The target was a heavy-metal-associated domain-containing protein from a Peptococcaceae bacterium. Its binding site joined the start of a helix and the preceding loop to a nearby strand and loop.

Target sequence: MSWYFQNKNQIDSALLIITNMSTKEDFLKIKNEFMSVEGIKDVKYYPSKRIQVLYDNGKITLQHLTMILDKTGYKYVKRACRNCMK

Starting minibinder, 94 residues: SEEEDENETVSEAAFSAAFYIDVGHEAKSEEERREARRRVRRALRVLERKGKLRRFLELVGGLDSAEELLRRIERGDAGELAANATAAVERVEN

Predicted starting complex, target first:
Amino acid sequence: MSWYFQNKNQIDSALLIITNMSTKEDFLKIKNEFMSVEGIKDVKYYPSKRIQVLYDNGKITLQHLTMILDKTGYKYVKRACRNCMK
Amino acid sequence: SEEEDENETVSEAAFSAAFYIDVGHEAKSEEERREARRRVRRALRVLERKGKLRRFLELVGGLDSAEELLRRIERGDAGELAANATAAVERVEN
């Protein structure tokens, strides 16, 4: 579904550094936890233990993202800078 | 092939390789680096079985061999390769 015109919905992204994500299975566990939540569209891996979470900002706040991650028990440093990925 | 348990897709193997190249580059202990190298080797073997190893090495950095990549990881000299490998995941099947 196009993100432009769905209920003022805008697909936004957040960059998170997961400091103790050391295996592919760690990433998959984190991704699965996020993907189980309505409003999360995707979770992408980037080098240096980064993940990018794509979400519907009409349903999900940055605070909600950290609450989801806190439940996993993984350690993280939040960076909410999409331009830092260019 | 009838080996479904060993039947990782090219995409999955490429992602495993890219992930552990990055883990190896950023490893803070020798044990972590050694484990990352082992996981990369395993993933490269899958790519080789599926005929994509040379393509992957080319995309990662024009490397001559899996051994060269593994040596870079052992030395902690793989940062640009990690970024290239992550980008290669989507291209290696094509």
């Amino acid at each position: 579904m196009s993100w432009y015109f769905q209920n003022k919905n805008q697909i936004d992204s957040a960059l998170l550094i997961i400091t103790n994500m050391s295996t592919k299975e760690d990433f998959l566990k984190i991704k699965n936890e996020f993907m189980s939540v309505e409003g999360i569209k995707d979770v992408k891996y980037y080098p240096s233990k980064r993940i990018q979470v794509l979400y519907d900002n009409g349903k999900i706040t940055l605070q909600h993202l950290t609450m989801i991650l806190d439940k996993t028990g993984y350690k993280y440093v939040k960076r909410a800078c999409r331009n830092c990925m260019k | 092939s009838e080996e479904e348990d060993e039947n990782e897709t090219v995409s999955e193997a490429a992602f495993s390789a890219a992930f552990y190249i990055d883990v190896g580059h950023e490893a803070k202990s020798e044990e972590e680096r050694r484990e990352a190298r082992r996981r990369v080797r395993r993933a490269l073997r899958v790519l080789e079985r599926k005929g994509k190893l040379r393509r992957f090495l080319e995309l990662v950095g024009g490397l001559d061999s899996a051994e060269e990549l593994l040596r870079r990881i052992e030395r902690g000299d793989a940062g640009e390769l990690a970024a290239n490998a992550t980008a290669a995941v989507e291209r290696v099947e094509n």

On the target, the site comprised Met21, Ser22 and Thr23 in the first loop, Lys24, Glu25 and Phe27 in the helix, Tyr45 on the strand, and Pro47 and Ser48 beyond it. All structures and outcomes were computed, not measured. Each variant was built on and compared with the incumbent, the best design so far.

The first variant, p.Asp22Asn, altered a residue in binder helix 2 that hydrogen-bonded to target Tyr45 and the Ser48 backbone and rested against Pro47. The model flagged a possible large loss of affinity. No reliable binding arrangement emerged. Asparagine replaces an acceptor oxygen with a donor group, which may have upset those hydrogen bonds.

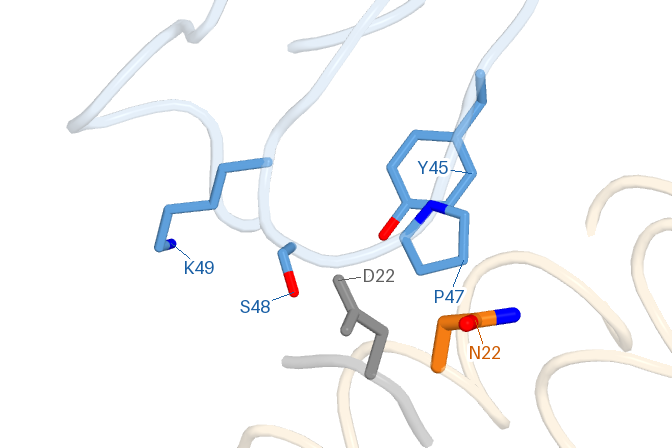
Binder p.Asp22Asn, with the old side chain in gray, the new one in orange, and target Tyr45, Pro47, Ser48 and Lys49 in blue. Only one of the repeated predictions is pictured each time, with dashes for its possible hydrogen bonds; only those that persist from model to model count as bonds in the text.

Next, p.Asp22Ser changed the same aspartate, together with p.Glu26Asp, where the glutamate had touched and hydrogen-bonded to target Ser48. Per the model, binding moved upward, and the pair was carried forward. Binder Ser22 kept the aspartate's contacts, so a charge was evidently unnecessary there, while Asp26 kept only the hydrogen bond. Shorter side chains may have fitted this loop better, though neither substitution could be credited alone.

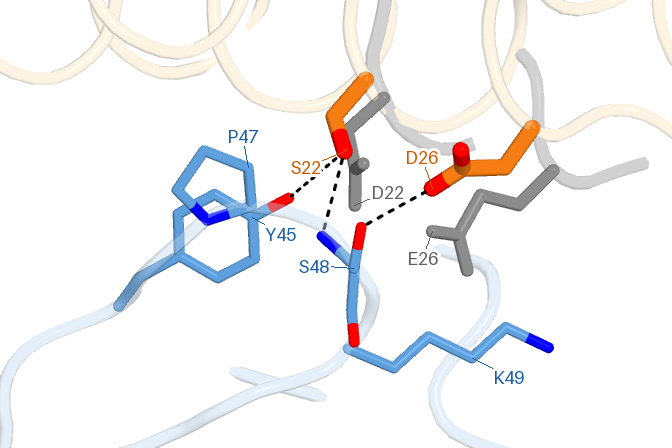
Binder p.Asp22Ser and p.Glu26Asp beside target Tyr45, Pro47, Ser48 and Lys49.

The pair p.Phe15Trp and p.Ser16Tyr replaced a ring lying against target Lys24, Phe27 and Tyr45 and a serine hydrogen-bonded to Lys24. The bottom line was much poorer predicted binding. The binder could not be placed with confidence, perhaps because one or both larger side chains crowded the area around Lys24.

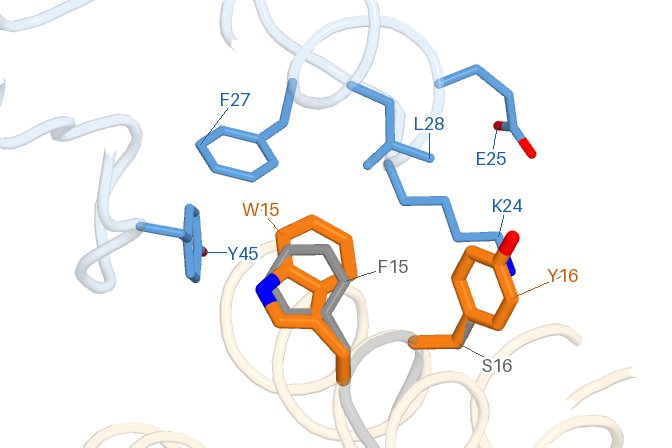
Binder p.Phe15Trp and p.Ser16Tyr, overlaid on the earlier design's pose, with target Lys24, Glu25, Phe27, Leu28 and Tyr45.

Another variant combined p.Glu8Trp, at a binder loop residue salt-bridged to target Lys24, with p.Phe15Tyr, at the ring contacting target Lys24, Phe27 and Tyr45. The prediction read as a probable large loss in affinity. The modelled complex was uncertain. Losing the charge pair or forcing a hydroxyl into a nonpolar contact could each have been responsible.

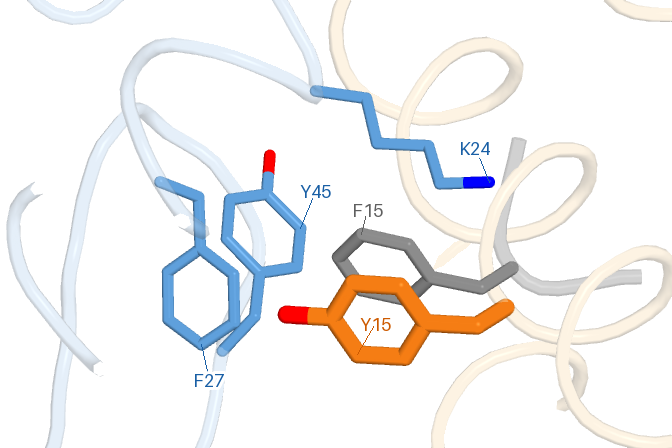
Binder p.Phe15Tyr with target Lys24, Phe27 and Tyr45.

On its own, p.Glu8Arg reversed the charge of the glutamate paired with target Lys24. Our model suggested that this greatly hindered recognition of the target. It gave no dependable pose. Arginine cannot form that salt bridge and would be expected to repel the lysine.

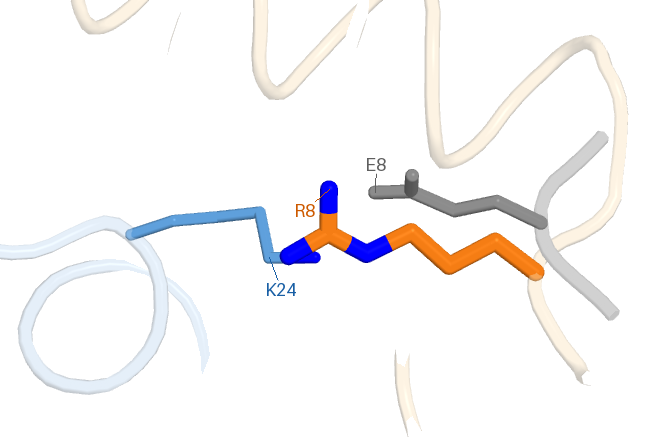
Binder p.Glu8Arg with target Lys24.

In binder helix 6, p.Thr86Val changed a residue that sat against target Pro47. This was flagged as a possible affinity gain in the model, and the variant became the incumbent. Val86 touched target Tyr45 as well as Pro47. Exchanging a hydroxyl for a methyl preserves the branched shape, and probably offered the two rings a better nonpolar surface.

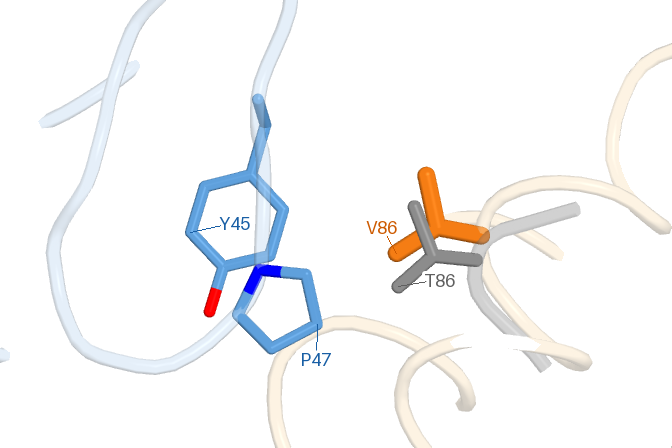
Binder p.Thr86Val with target Tyr45 and Pro47.

The substitution p.His25Asn changed a helix 2 residue that had no persistent contact with the target. Modelled binding rose relative to the incumbent, and the substitution was kept. Asn25 made no lasting contact either, so the contacts did not explain the gain.

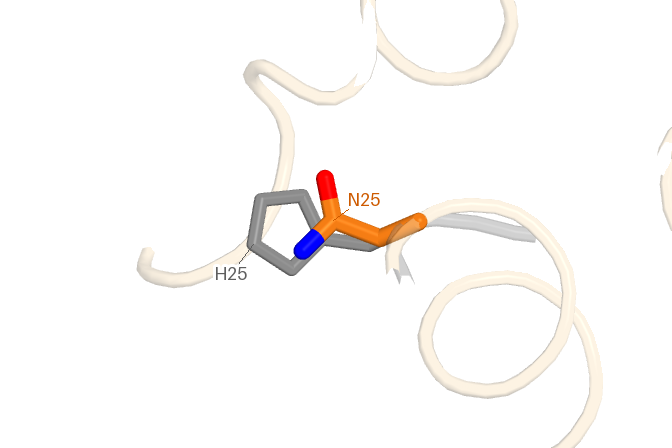
Binder p.His25Asn, with no target residue near enough to draw.

With p.Asp26Asn, an amide replaced the carboxylate that hydrogen-bonded to target Ser48. The upshot was a prediction of far poorer binding. Asn26 still made the hydrogen bond. Since glutamate and aspartate had both served here, the negative charge may have mattered, possibly by making a stronger acceptor.

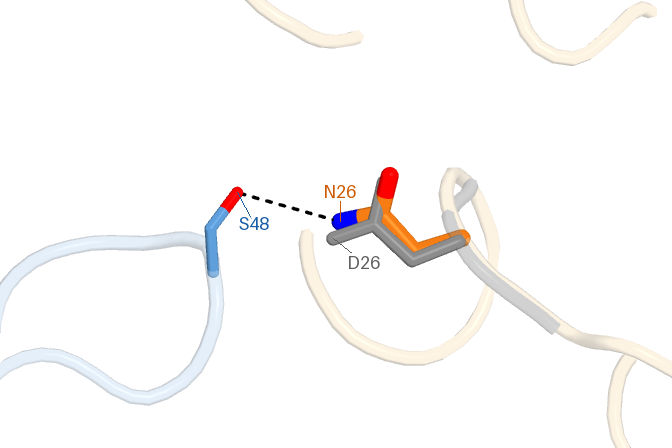
Binder p.Asp26Asn with target Ser48.

The next substitution, p.Val23Lys, replaced a helix 2 valine that only grazed target Ser22. Our reading of the prediction was a probable steep drop in affinity. No trustworthy pose was found. A positive charge may have been unwelcome near a site bearing target Lys24 and Lys49.

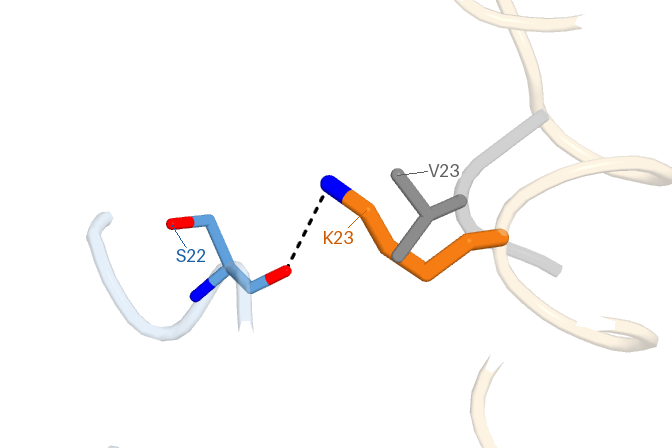
Binder p.Val23Lys with target Ser22.

At the same position, p.Val23Leu lengthened the side chain that brushed target Ser22. The model suggested essentially no effect on recognition, and valine stayed. Leu23 lay against target Ser22 and Lys49. There seemed to be room for a larger nonpolar group, but added contact brought no evident benefit.

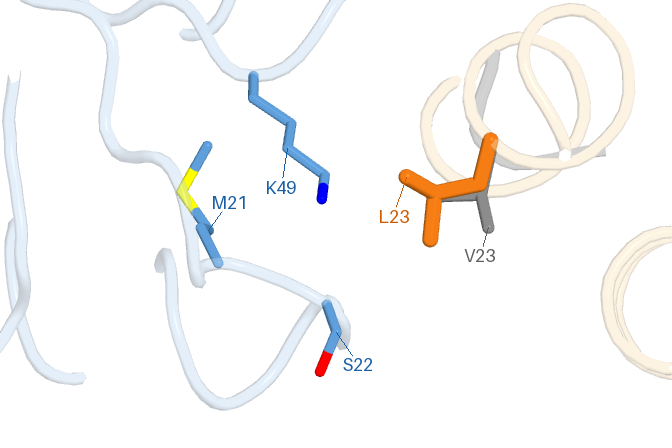
Binder p.Val23Leu with target Met21, Ser22 and Lys49.

A further variant paired p.Asp26Asn, at the hydrogen-bond partner of target Ser48, with p.Ala82Ile, at a helix 6 alanine touching target Pro47. The net result was much weaker computed binding. The binder's placement was unresolved. Isoleucine may have crowded the proline, but p.Asp26Asn had been costly alone, so the isoleucine's effect remained unknown.

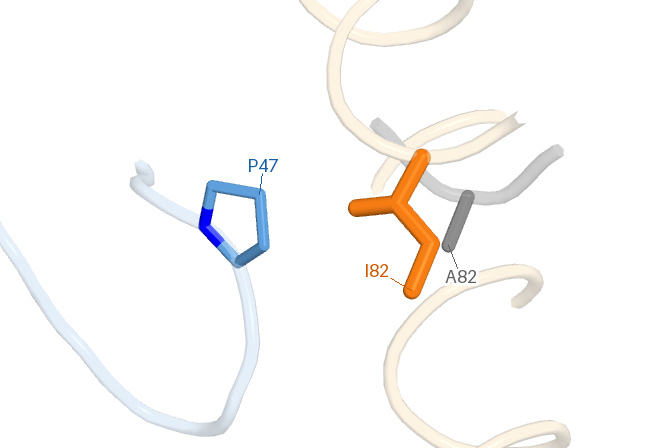
Binder p.Ala82Ile with target Pro47.

The pair p.Ser16Asp and p.Ala83Leu changed the serine hydrogen-bonded to target Lys24 and a helix 6 alanine that scarcely reached target Pro47. The prediction raised a flag for a possible large affinity loss. Yet Asp16 contacted Lys24 and formed a salt bridge with it, and Leu83 settled against Pro47. These plausible-looking contacts did not account for the result, and neither substitution could be singled out.

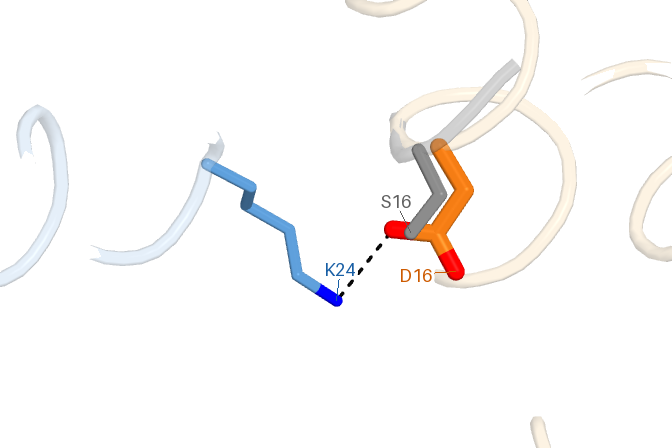
Binder p.Ser16Asp with target Lys24.

With p.Phe15Glu, an acid replaced the ring that met target Lys24, Phe27 and Tyr45. Per the model, binding moved sharply downward. The complex had no well-defined arrangement. Glutamate probably could not replace the ring's packing against two aromatics and the lysine's hydrocarbon stem, despite carrying a charge opposite to the lysine's.

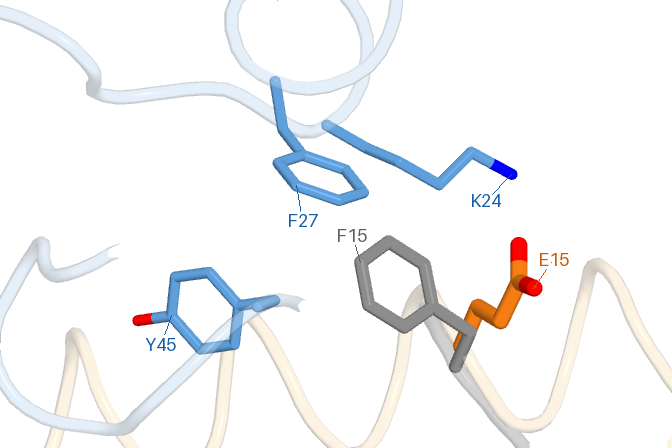
Binder p.Phe15Glu with target Lys24, Phe27 and Tyr45.

The substitution p.Ala83Gln enlarged the alanine at the fringe of target Pro47. On balance, predicted binding was about the same, and the incumbent stood. Gln83 also made only glancing contact with the proline, suggesting a peripheral position with space for a flexible polar side chain.

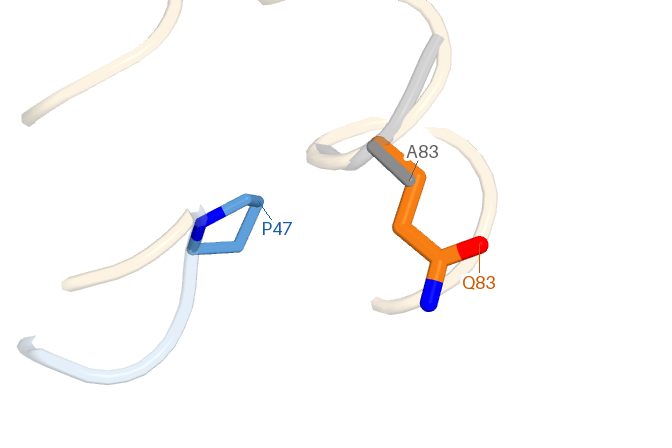
Binder p.Ala83Gln with target Pro47.

In helix 2, p.Tyr20Glu replaced a tyrosine that covered target Thr23 and Lys24 and hydrogen-bonded to the Lys24 backbone. We read the computed result as a probable major loss in affinity. The model did not settle on a pose. Glutamate likely lacked the flat surface and reach needed for both roles.

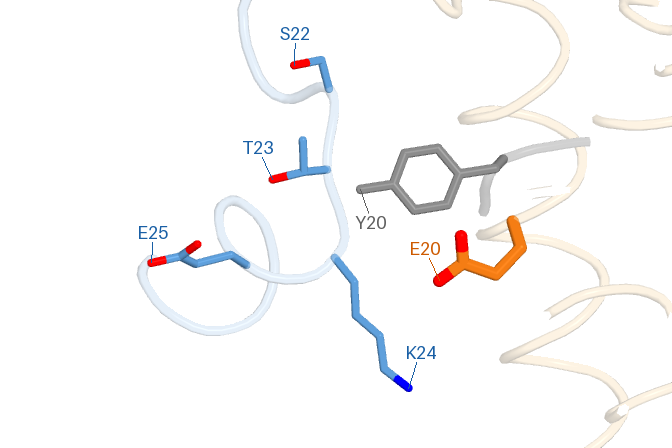
Binder p.Tyr20Glu with target Ser22, Thr23, Lys24 and Glu25.

The neighboring substitution p.Phe19His changed a ring nestled among target Met21, Ser22, Thr23, Lys24 and Tyr45. Our model suggested that recognition was severely hindered. No convincing bound structure resulted. The smaller, more polar imidazole was presumably a poor match for a position spanning both halves of the site.

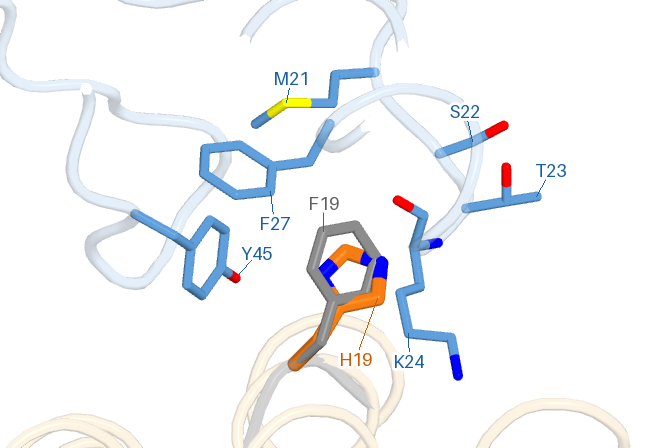
Binder p.Phe19His, overlaid on the earlier design's pose, with target Met21, Ser22, Thr23, Lys24, Phe27 and Tyr45.

The best design overall carried p.Asp22Ser, p.His25Asn, p.Glu26Asp and p.Thr86Val. Its predicted binding was far better than that of the starting design, and its interface was modelled with confidence.

Final sequence: SEEEDENETVSEAAFSAAFYISVGNDAKSEEERREARRRVRRALRVLERKGKLRRFLELVGGLDSAEELLRRIERGDAGELAANAVAAVERVEN

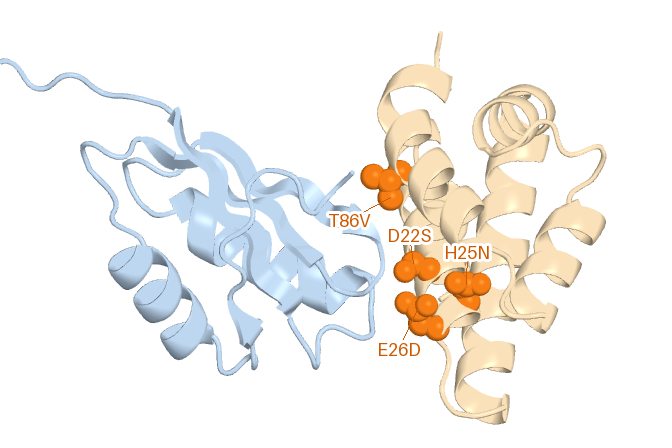
The whole final complex, with the target in pale blue, the binder in pale orange, and side chains differing from the start as orange spheres.

Overall, the predictions favored an aromatic core on binder helix 2: Phe15 against target Lys24, Phe27 and Tyr45, Phe19 between the target's first loop and Tyr45, and Tyr20 over target Thr23 and Lys24. Target Lys24 was best served by an acid at binder position 8 and a small hydrogen-bonding serine at 16, although position 16 was never varied alone.

Near target Ser48, they favored short polar side chains: an acid at binder position 26 and serine at 22, which in the final model kept its backbone hydrogen bond but not the one to target Tyr45. Small nonpolar residues, binder Ala82 and Val86, covered target Pro47. Binder Asn25 was preferred for unexplained reasons, while leucine at 23 and glutamine at 83 were merely tolerated. The predictions argued against positive charge at binder positions 8 and 23, asparagine at 22 or 26, polar replacements for the core aromatics and, less certainly, extra bulk at 15 and 16.